# Editing a minibinder against glutathione transferase

Target, glutathione transferase: MHDSRQQWSRIDMYVEGTLDLLEMLIMHPFLKPEDQPKEVVHMAQKAIIRYFPVFEKVLRGHGQNFLVGNQLSLADVILLQTILALEEKIPNILSTFPFLQEYTVKLSNIPTIKRFLEPGSKKKPPPDDVYVRTVYNIFMS

Starting binder: MEEVIEEAMSFLNNLKDFFEELLEESMSDDEDYEKALKKFKKRIRRMQRSLYRQFRKLEEEEDE

Predicted starting complex, target first:
Amino acid sequence: MHDSRQQWSRIDMYVEGTLDLLEMLIMHPFLKPEDQPKEVVHMAQKAIIRYFPVFEKVLRGHGQNFLVGNQLSLADVILLQTILALEEKIPNILSTFPFLQEYTVKLSNIPTIKRFLEPGSKKKPPPDDVYVRTVYNIFMS
Amino acid sequence: MEEVIEEAMSFLNNLKDFFEELLEESMSDDEDYEKALKKFKKRIRRMQRSLYRQFRKLEEEEDE
């Protein structure tokens, strides 16, 4: 099953890249105050130059709803959390990435994800939507 | 600052536990999926150590 192995290799690569950005976002409040504005610029530059163009190309290229195929994966959850956290700091960060804009809207409108994006939600206890729970826990940051 | 570090650590633990549960519920025996899980857990632990070191660094600077 050569195709299955290629899919997991791509998922793993996307997860690692997106986690770099997420780590920067999580670490940001713990930087010295004078460094915090510089780090926002650095995060934006990395996202716009290194990561978002890759994901935009993937979504445009296959025309499907998720990074790998037509099924939600861990890569999508981590990317969505990273995008939402970046948009909170930089509202227009996706302005040149129309496929990522649509992607973010589509994933945020999945009923169980949408419910858990509400203010004050900290945890999703139901186990029936495993992928949705990952998005829910990520937004607690 | 202590609340922020506690929330960040809890978030990373929840993410790690969620991905582990994802593997169990999917009942996947795929070796590549298990490798991805191990790699992800190692990355989360590195992030937690880095976060803790930065928090301790900020505390030391406040005491000085």

Every structure and outcome described here was predicted, and none comes from a binding measurement.

## Round 1: F19V + A36L

With F19V in helix 1 and A36L in helix 2, the binder ranked far better and became the working design. The starting binder could not be placed reliably on the target. Now V19 lay against target L74 and V77, and L36 against target W8, I11, D12 and L74. Both aliphatic side chains plausibly suited this largely nonpolar surface, though their contributions could not be separated.

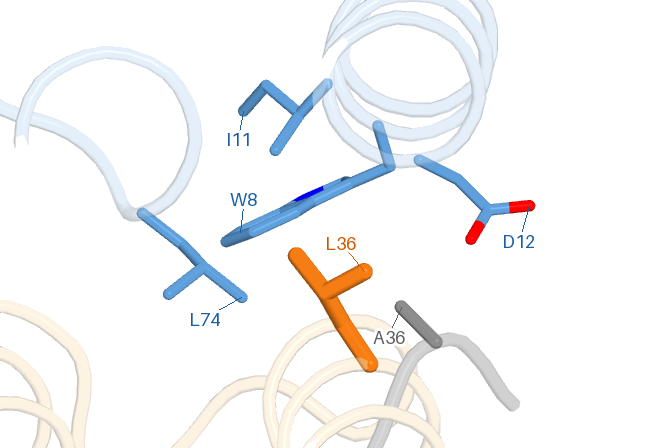
A36L beside target W8, I11, D12 and L74, with the old side chain gray, the new one orange and target residues blue. Throughout, dashed lines are the polar contacts of just the one model drawn; the text follows the consensus of the predictions, so the two can differ.

## Round 2: L22F + K39M

Combining L22F in helix 1 with K39M in helix 2 ranked worse, and the pair was dropped. F22 kept target L72 and added V77. M39 touched target V15 and E16 but could not form the lysine's salt bridges to D12 and E16. Losing that charge pairing may have outweighed new contacts elsewhere, although the bulkier F22 could also have been responsible.

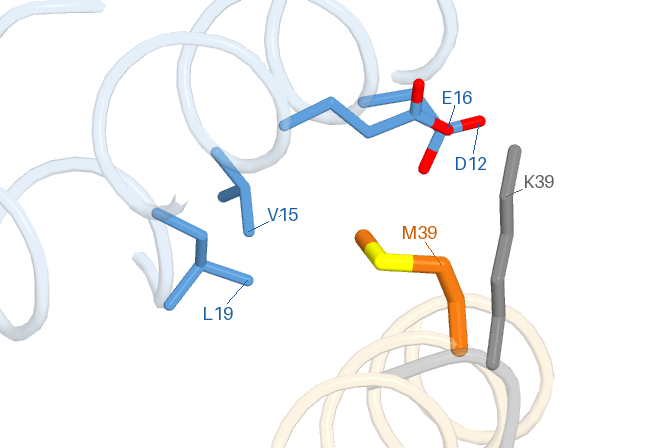
K39M with target D12, V15, E16 and L19.

## Round 3: D32W

D32W, in helix 2, left the ranking about the same and was not kept. Tryptophan rested against target W8 as aspartate had, so the large ring found no new partner. Binder L15 also lost touch with target Q81.

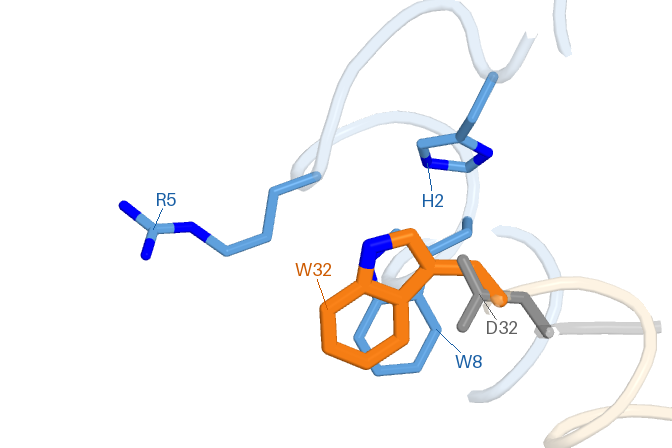
D32W with target H2, R5 and W8.

## Round 4: F40M

The helix 2 edit F40M was expected to give a far weaker binder and was rejected. F40 had nestled against target L19, L74 and I78, whereas the variant had no dependable pose. Methionine is also hydrophobic, so the ring's shape and rigidity probably mattered.

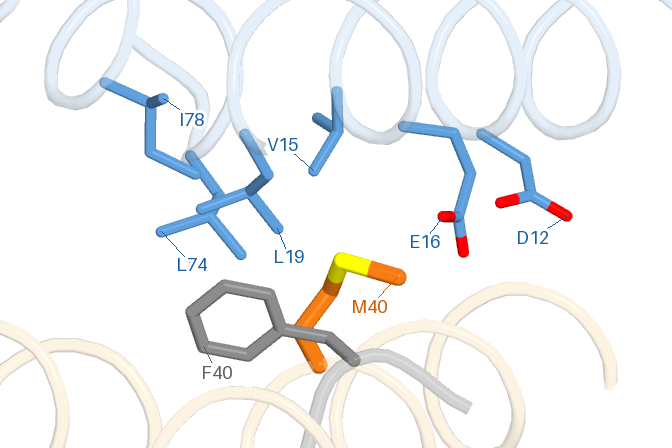
F40M with target D12, V15, E16, L19, L74 and I78.

## Round 5: I5F + L22V + S26Y

Together, the helix 1 edits I5F, L22V and S26Y ranked better and formed the new working design. F5 retained the contact with target F30. V22 moved from target L72 to V77, T112 and I113, while Y26 took over L72, where serine had made no lasting contact. Binder E25 gained a hydrogen bond to target T112, though binder K39 lost its salt bridge to E16. Wider nonpolar coverage may explain the gain, but no single edit could be credited.

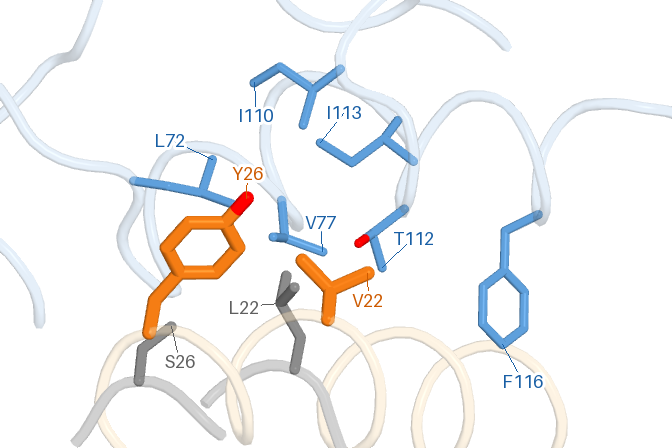
L22V and S26Y with target L72, V77, I110, T112, I113 and F116.

## Round 6: F40Q

F40Q ranked far worse and was discarded. The helix 2 ring had covered target L19, L74 and I78, and with glutamine the binder could not be positioned with confidence. A polar amide was presumably a poor match for these aliphatic residues.

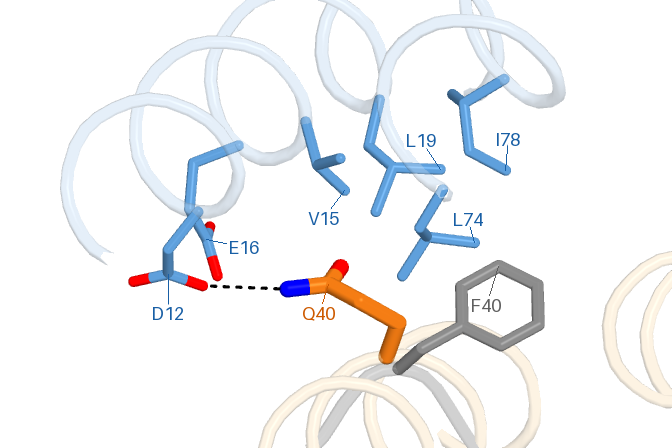
F40Q with target D12, V15, E16, L19, L74 and I78.

## Round 7: F40M + M47E

Pairing F40M with M47E, both in helix 2, was expected to make a far weaker binder, so the working design stood. No reliable pose remained. M47 had touched target E23, which might repel a glutamate, but F40M alone had already abolished the predicted pose, leaving the effect of M47E unknown.

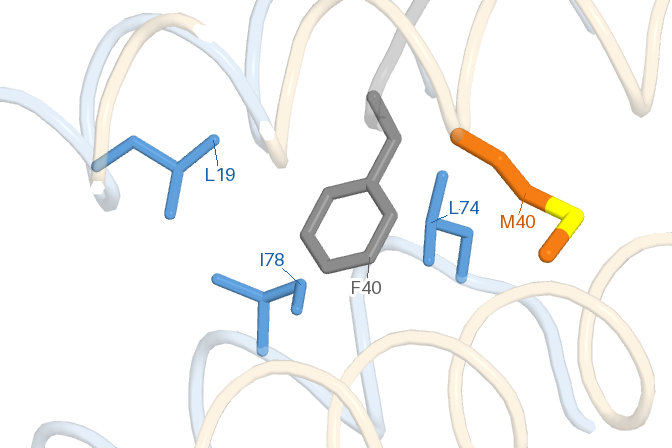
F40M, with the variant overlaid on the earlier design's pose, beside target L19, L74 and I78.

## Round 8: L51F

The binder ranked worse with L51F in helix 2, and leucine stayed. L51 had met target I26, M27 and F30. Phenylalanine kept I26 and M27 but traded F30 for E23, and exchanging an aromatic neighbour for a charged one probably suited it poorly.

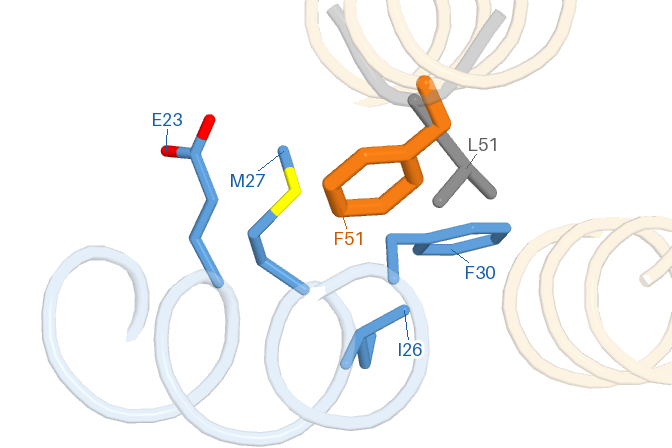
L51F with target E23, I26, M27 and F30.

## Round 9: E21L

E21L, in helix 1, made little difference to the ranking and was set aside. A salt bridge to target R115 gave way to nonpolar contact with target F116, and binder L12 reached target I26. The gains and the loss may have balanced.

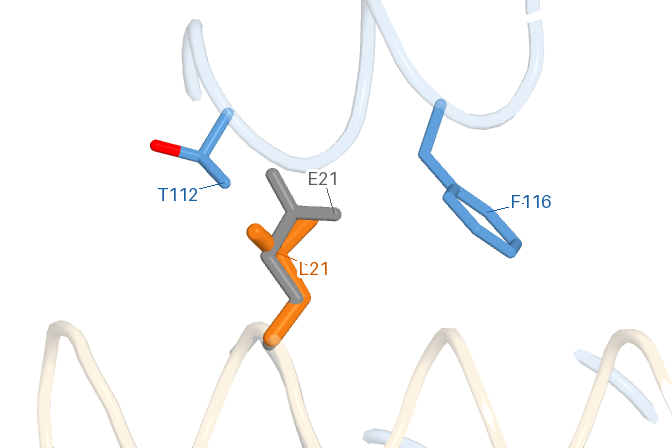
E21L, with the old binder overlaid on the new pose, beside target T112 and F116.

## Round 10: Q54I

With Q54I in helix 2, the ranking held roughly level, and glutamine was retained. Q54 had touched target M27 and F30 and hydrogen-bonded to the F30 backbone. Isoleucine kept only the packing against F30, so that hydrogen bond appeared dispensable.

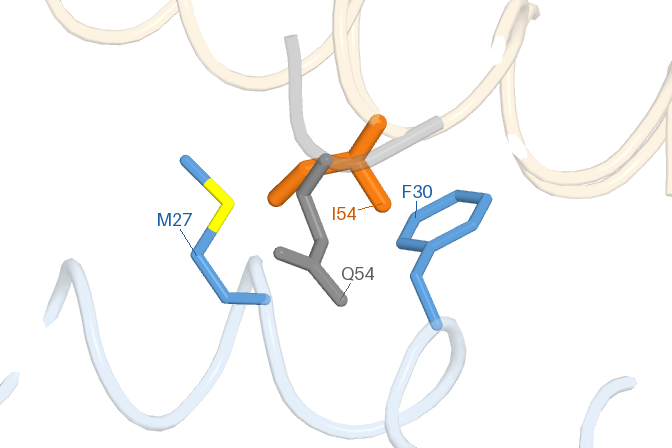
Q54I with target M27 and F30.

## Round 11: E7K

Reversing a helix 1 charge with E7K left the ranking essentially unchanged, and the edit was not adopted. Glutamate had merely grazed target I138, and lysine found no steady partner, as expected of a peripheral position.

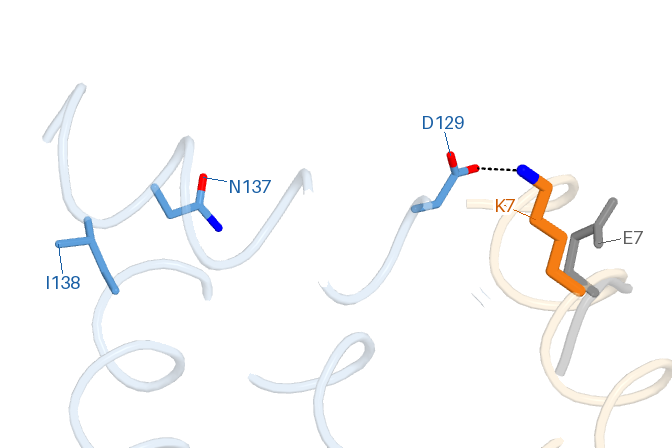
E7K with target D129, N137 and I138.

## Round 12: E7Y

E7Y, at the same position, ranked about level with the working design and was not kept. Tyrosine reached target P126 and P127, and aromatic rings often pack well on proline. However, binder M27 lost target S73 and binder K39 lost packing against target D12, perhaps offsetting any benefit.

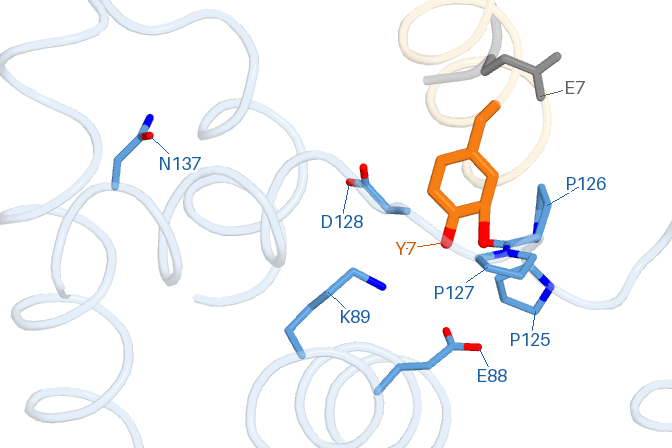
E7Y with target E88, K89, P125, P126, P127, D128 and N137.

## Round 13: V19L + L36A

V19L in helix 1 plus L36A in helix 2 was expected to yield a weaker binder and was rejected. Binder L19 extended from target L74 to V77 and I78, but neighbouring binder residues L15 and L23 lost target I78 and L74, respectively. A36 kept target W8 while giving up I11 and D12. Crowding at position 19, a gap at position 36, or both could explain the decline.

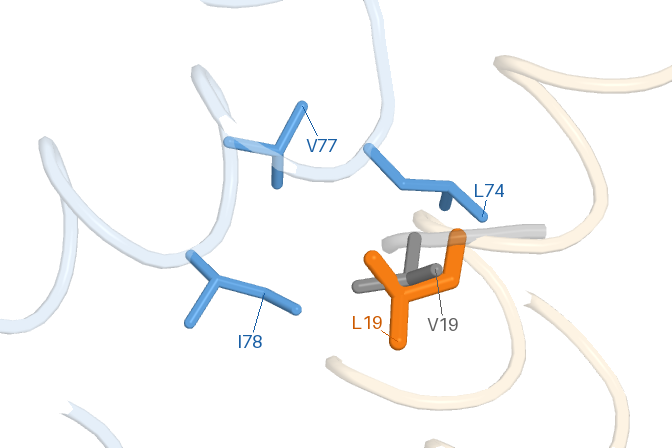
V19L with target L74, V77 and I78.

## Round 14: V22L + F40R

The variant carrying V22L in helix 1 and F40R in helix 2 ranked far worse and was dropped. The binder shifted, and position 22 exchanged target V77, T112 and I113 for L74. R40 formed salt bridges with target D12 and E16 but no longer touched L19 or I78. Given the earlier edits at position 40, losing the ring was the likelier cause, although V22L may have contributed.

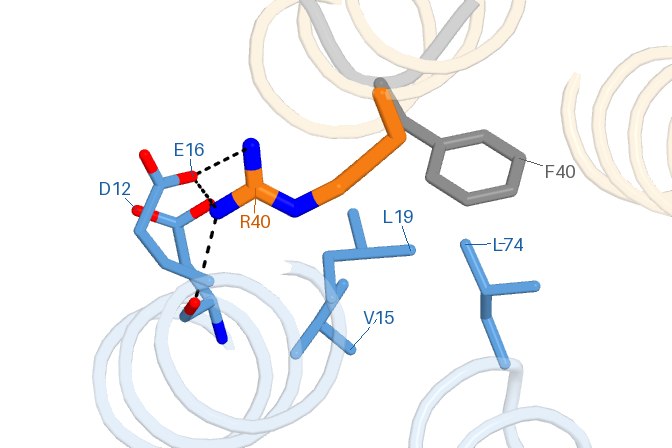
F40R, with the old binder overlaid on the new pose, beside target D12, V15, E16, L19 and L74.

## Round 15: F18L

F18L, in helix 1, was expected to give a stronger binder and entered the working design. Leucine preserved the contacts with target V77, I113 and F116 and added Q81. Binder F11, L12 and V19 also gained target A85, I26 and V77, respectively, suggesting that the smaller side chain let the helix settle more snugly.

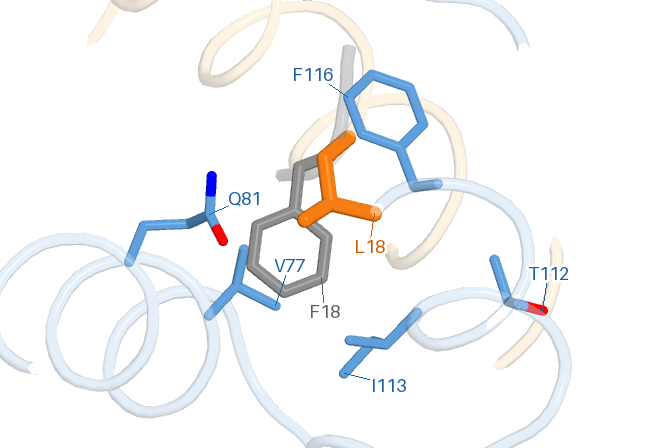
F18L, with the old binder overlaid on the new pose, beside target V77, Q81, T112, I113 and F116.

## Round 16: L15Q

Introducing L15Q in helix 1 made the binder rank worse, so leucine remained. Glutamine kept target Q81 but lost I78. Binder F11 also lost target Q81 and A85, and binder L18 lost I113. The polar side chain seemed to loosen the surrounding hydrophobic packing.

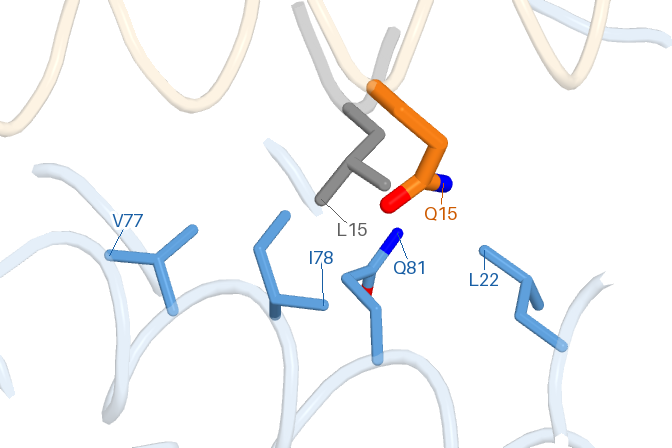
L15Q with target L22, V77, I78 and Q81.

## Round 17: D17E

D17E, in helix 1, scarcely altered the ranking and was not carried forward. Aspartate had rested on target F116, while the longer glutamate only brushed it, suggesting that this contact contributed little.

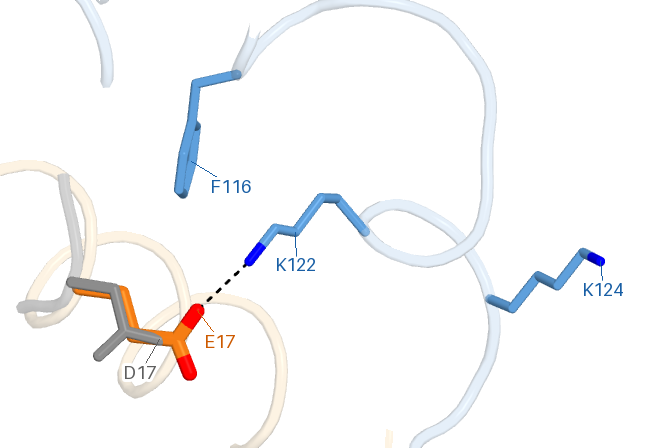
D17E with target F116, K122 and K124.

## Round 18: Y33Q

With Y33Q in helix 2, the binder ranked better and became the working design. Tyrosine had only skimmed target W8 and L74, whereas glutamine packed against W8. Its slimmer, flexible side chain may have fitted more easily, though this small contact change did not fully explain the gain.

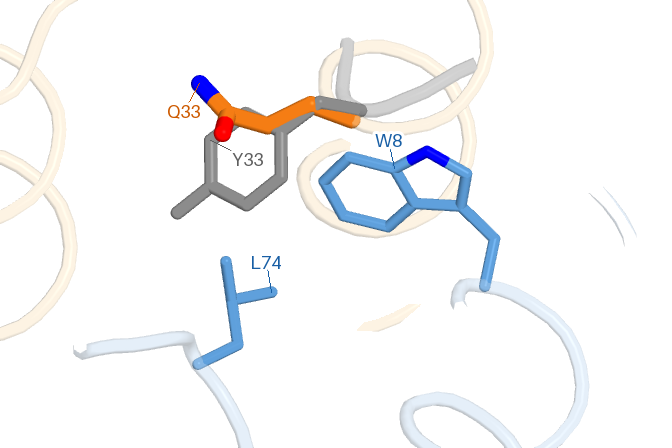
Y33Q with target W8 and L74.

## The resulting design

The best design carried I5F + F18L + F19V + L22V + S26Y + Y33Q + A36L. It ranked far better than the start, and its interface was predicted with confidence.

Final binder: MEEVFEEAMSFLNNLKDLVEEVLEEYMSDDEDQEKLLKKFKKRIRRMQRSLYRQFRKLEEEEDE

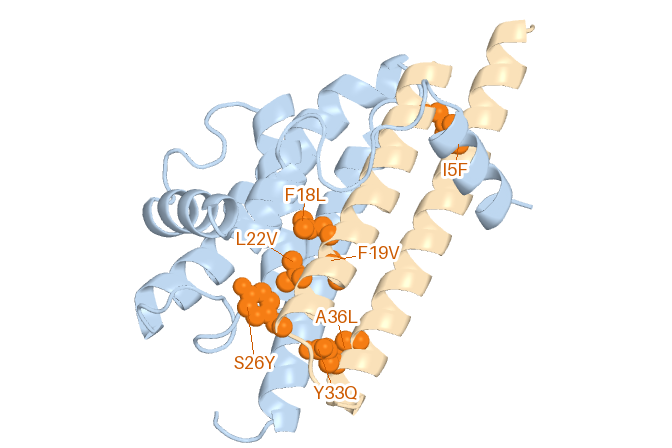
The whole final complex, with the target pale blue, the binder pale orange and side chains that differ from the start as orange spheres.

## What this target wants from a binder

The predictions favored a hydrophobic core built around binder F40, against target L19 and I78. Every variant lacking this ring ranked far worse. On helix 1, they favored moderately sized aliphatic side chains: binder L15 against target I78 and Q81, and binder L18 against target V77, Q81, I113 and F116. Binder V19 and V22 covered target L72, L74 and V77, although they, like F5, Y26 and L36, were introduced only in combinations.

On helix 2, the favored arrangement placed binder Q33 and L36 against target W8, and binder L51 against target I26, M27 and F30. Positive charge appeared to suit the target's acidic stretch, where binder K39 paired with D12 and binder R43 with E16, D20 and E23, though neither was tested alone.

The predictions argued against replacing binder F40, putting a polar residue at position 15, or using the larger aromatic side chains tried at 18, 33 and 51. The edits at binder positions 7, 17, 21, 32 and 54 made little difference, so an extra contact alone was no assurance of stronger predicted binding.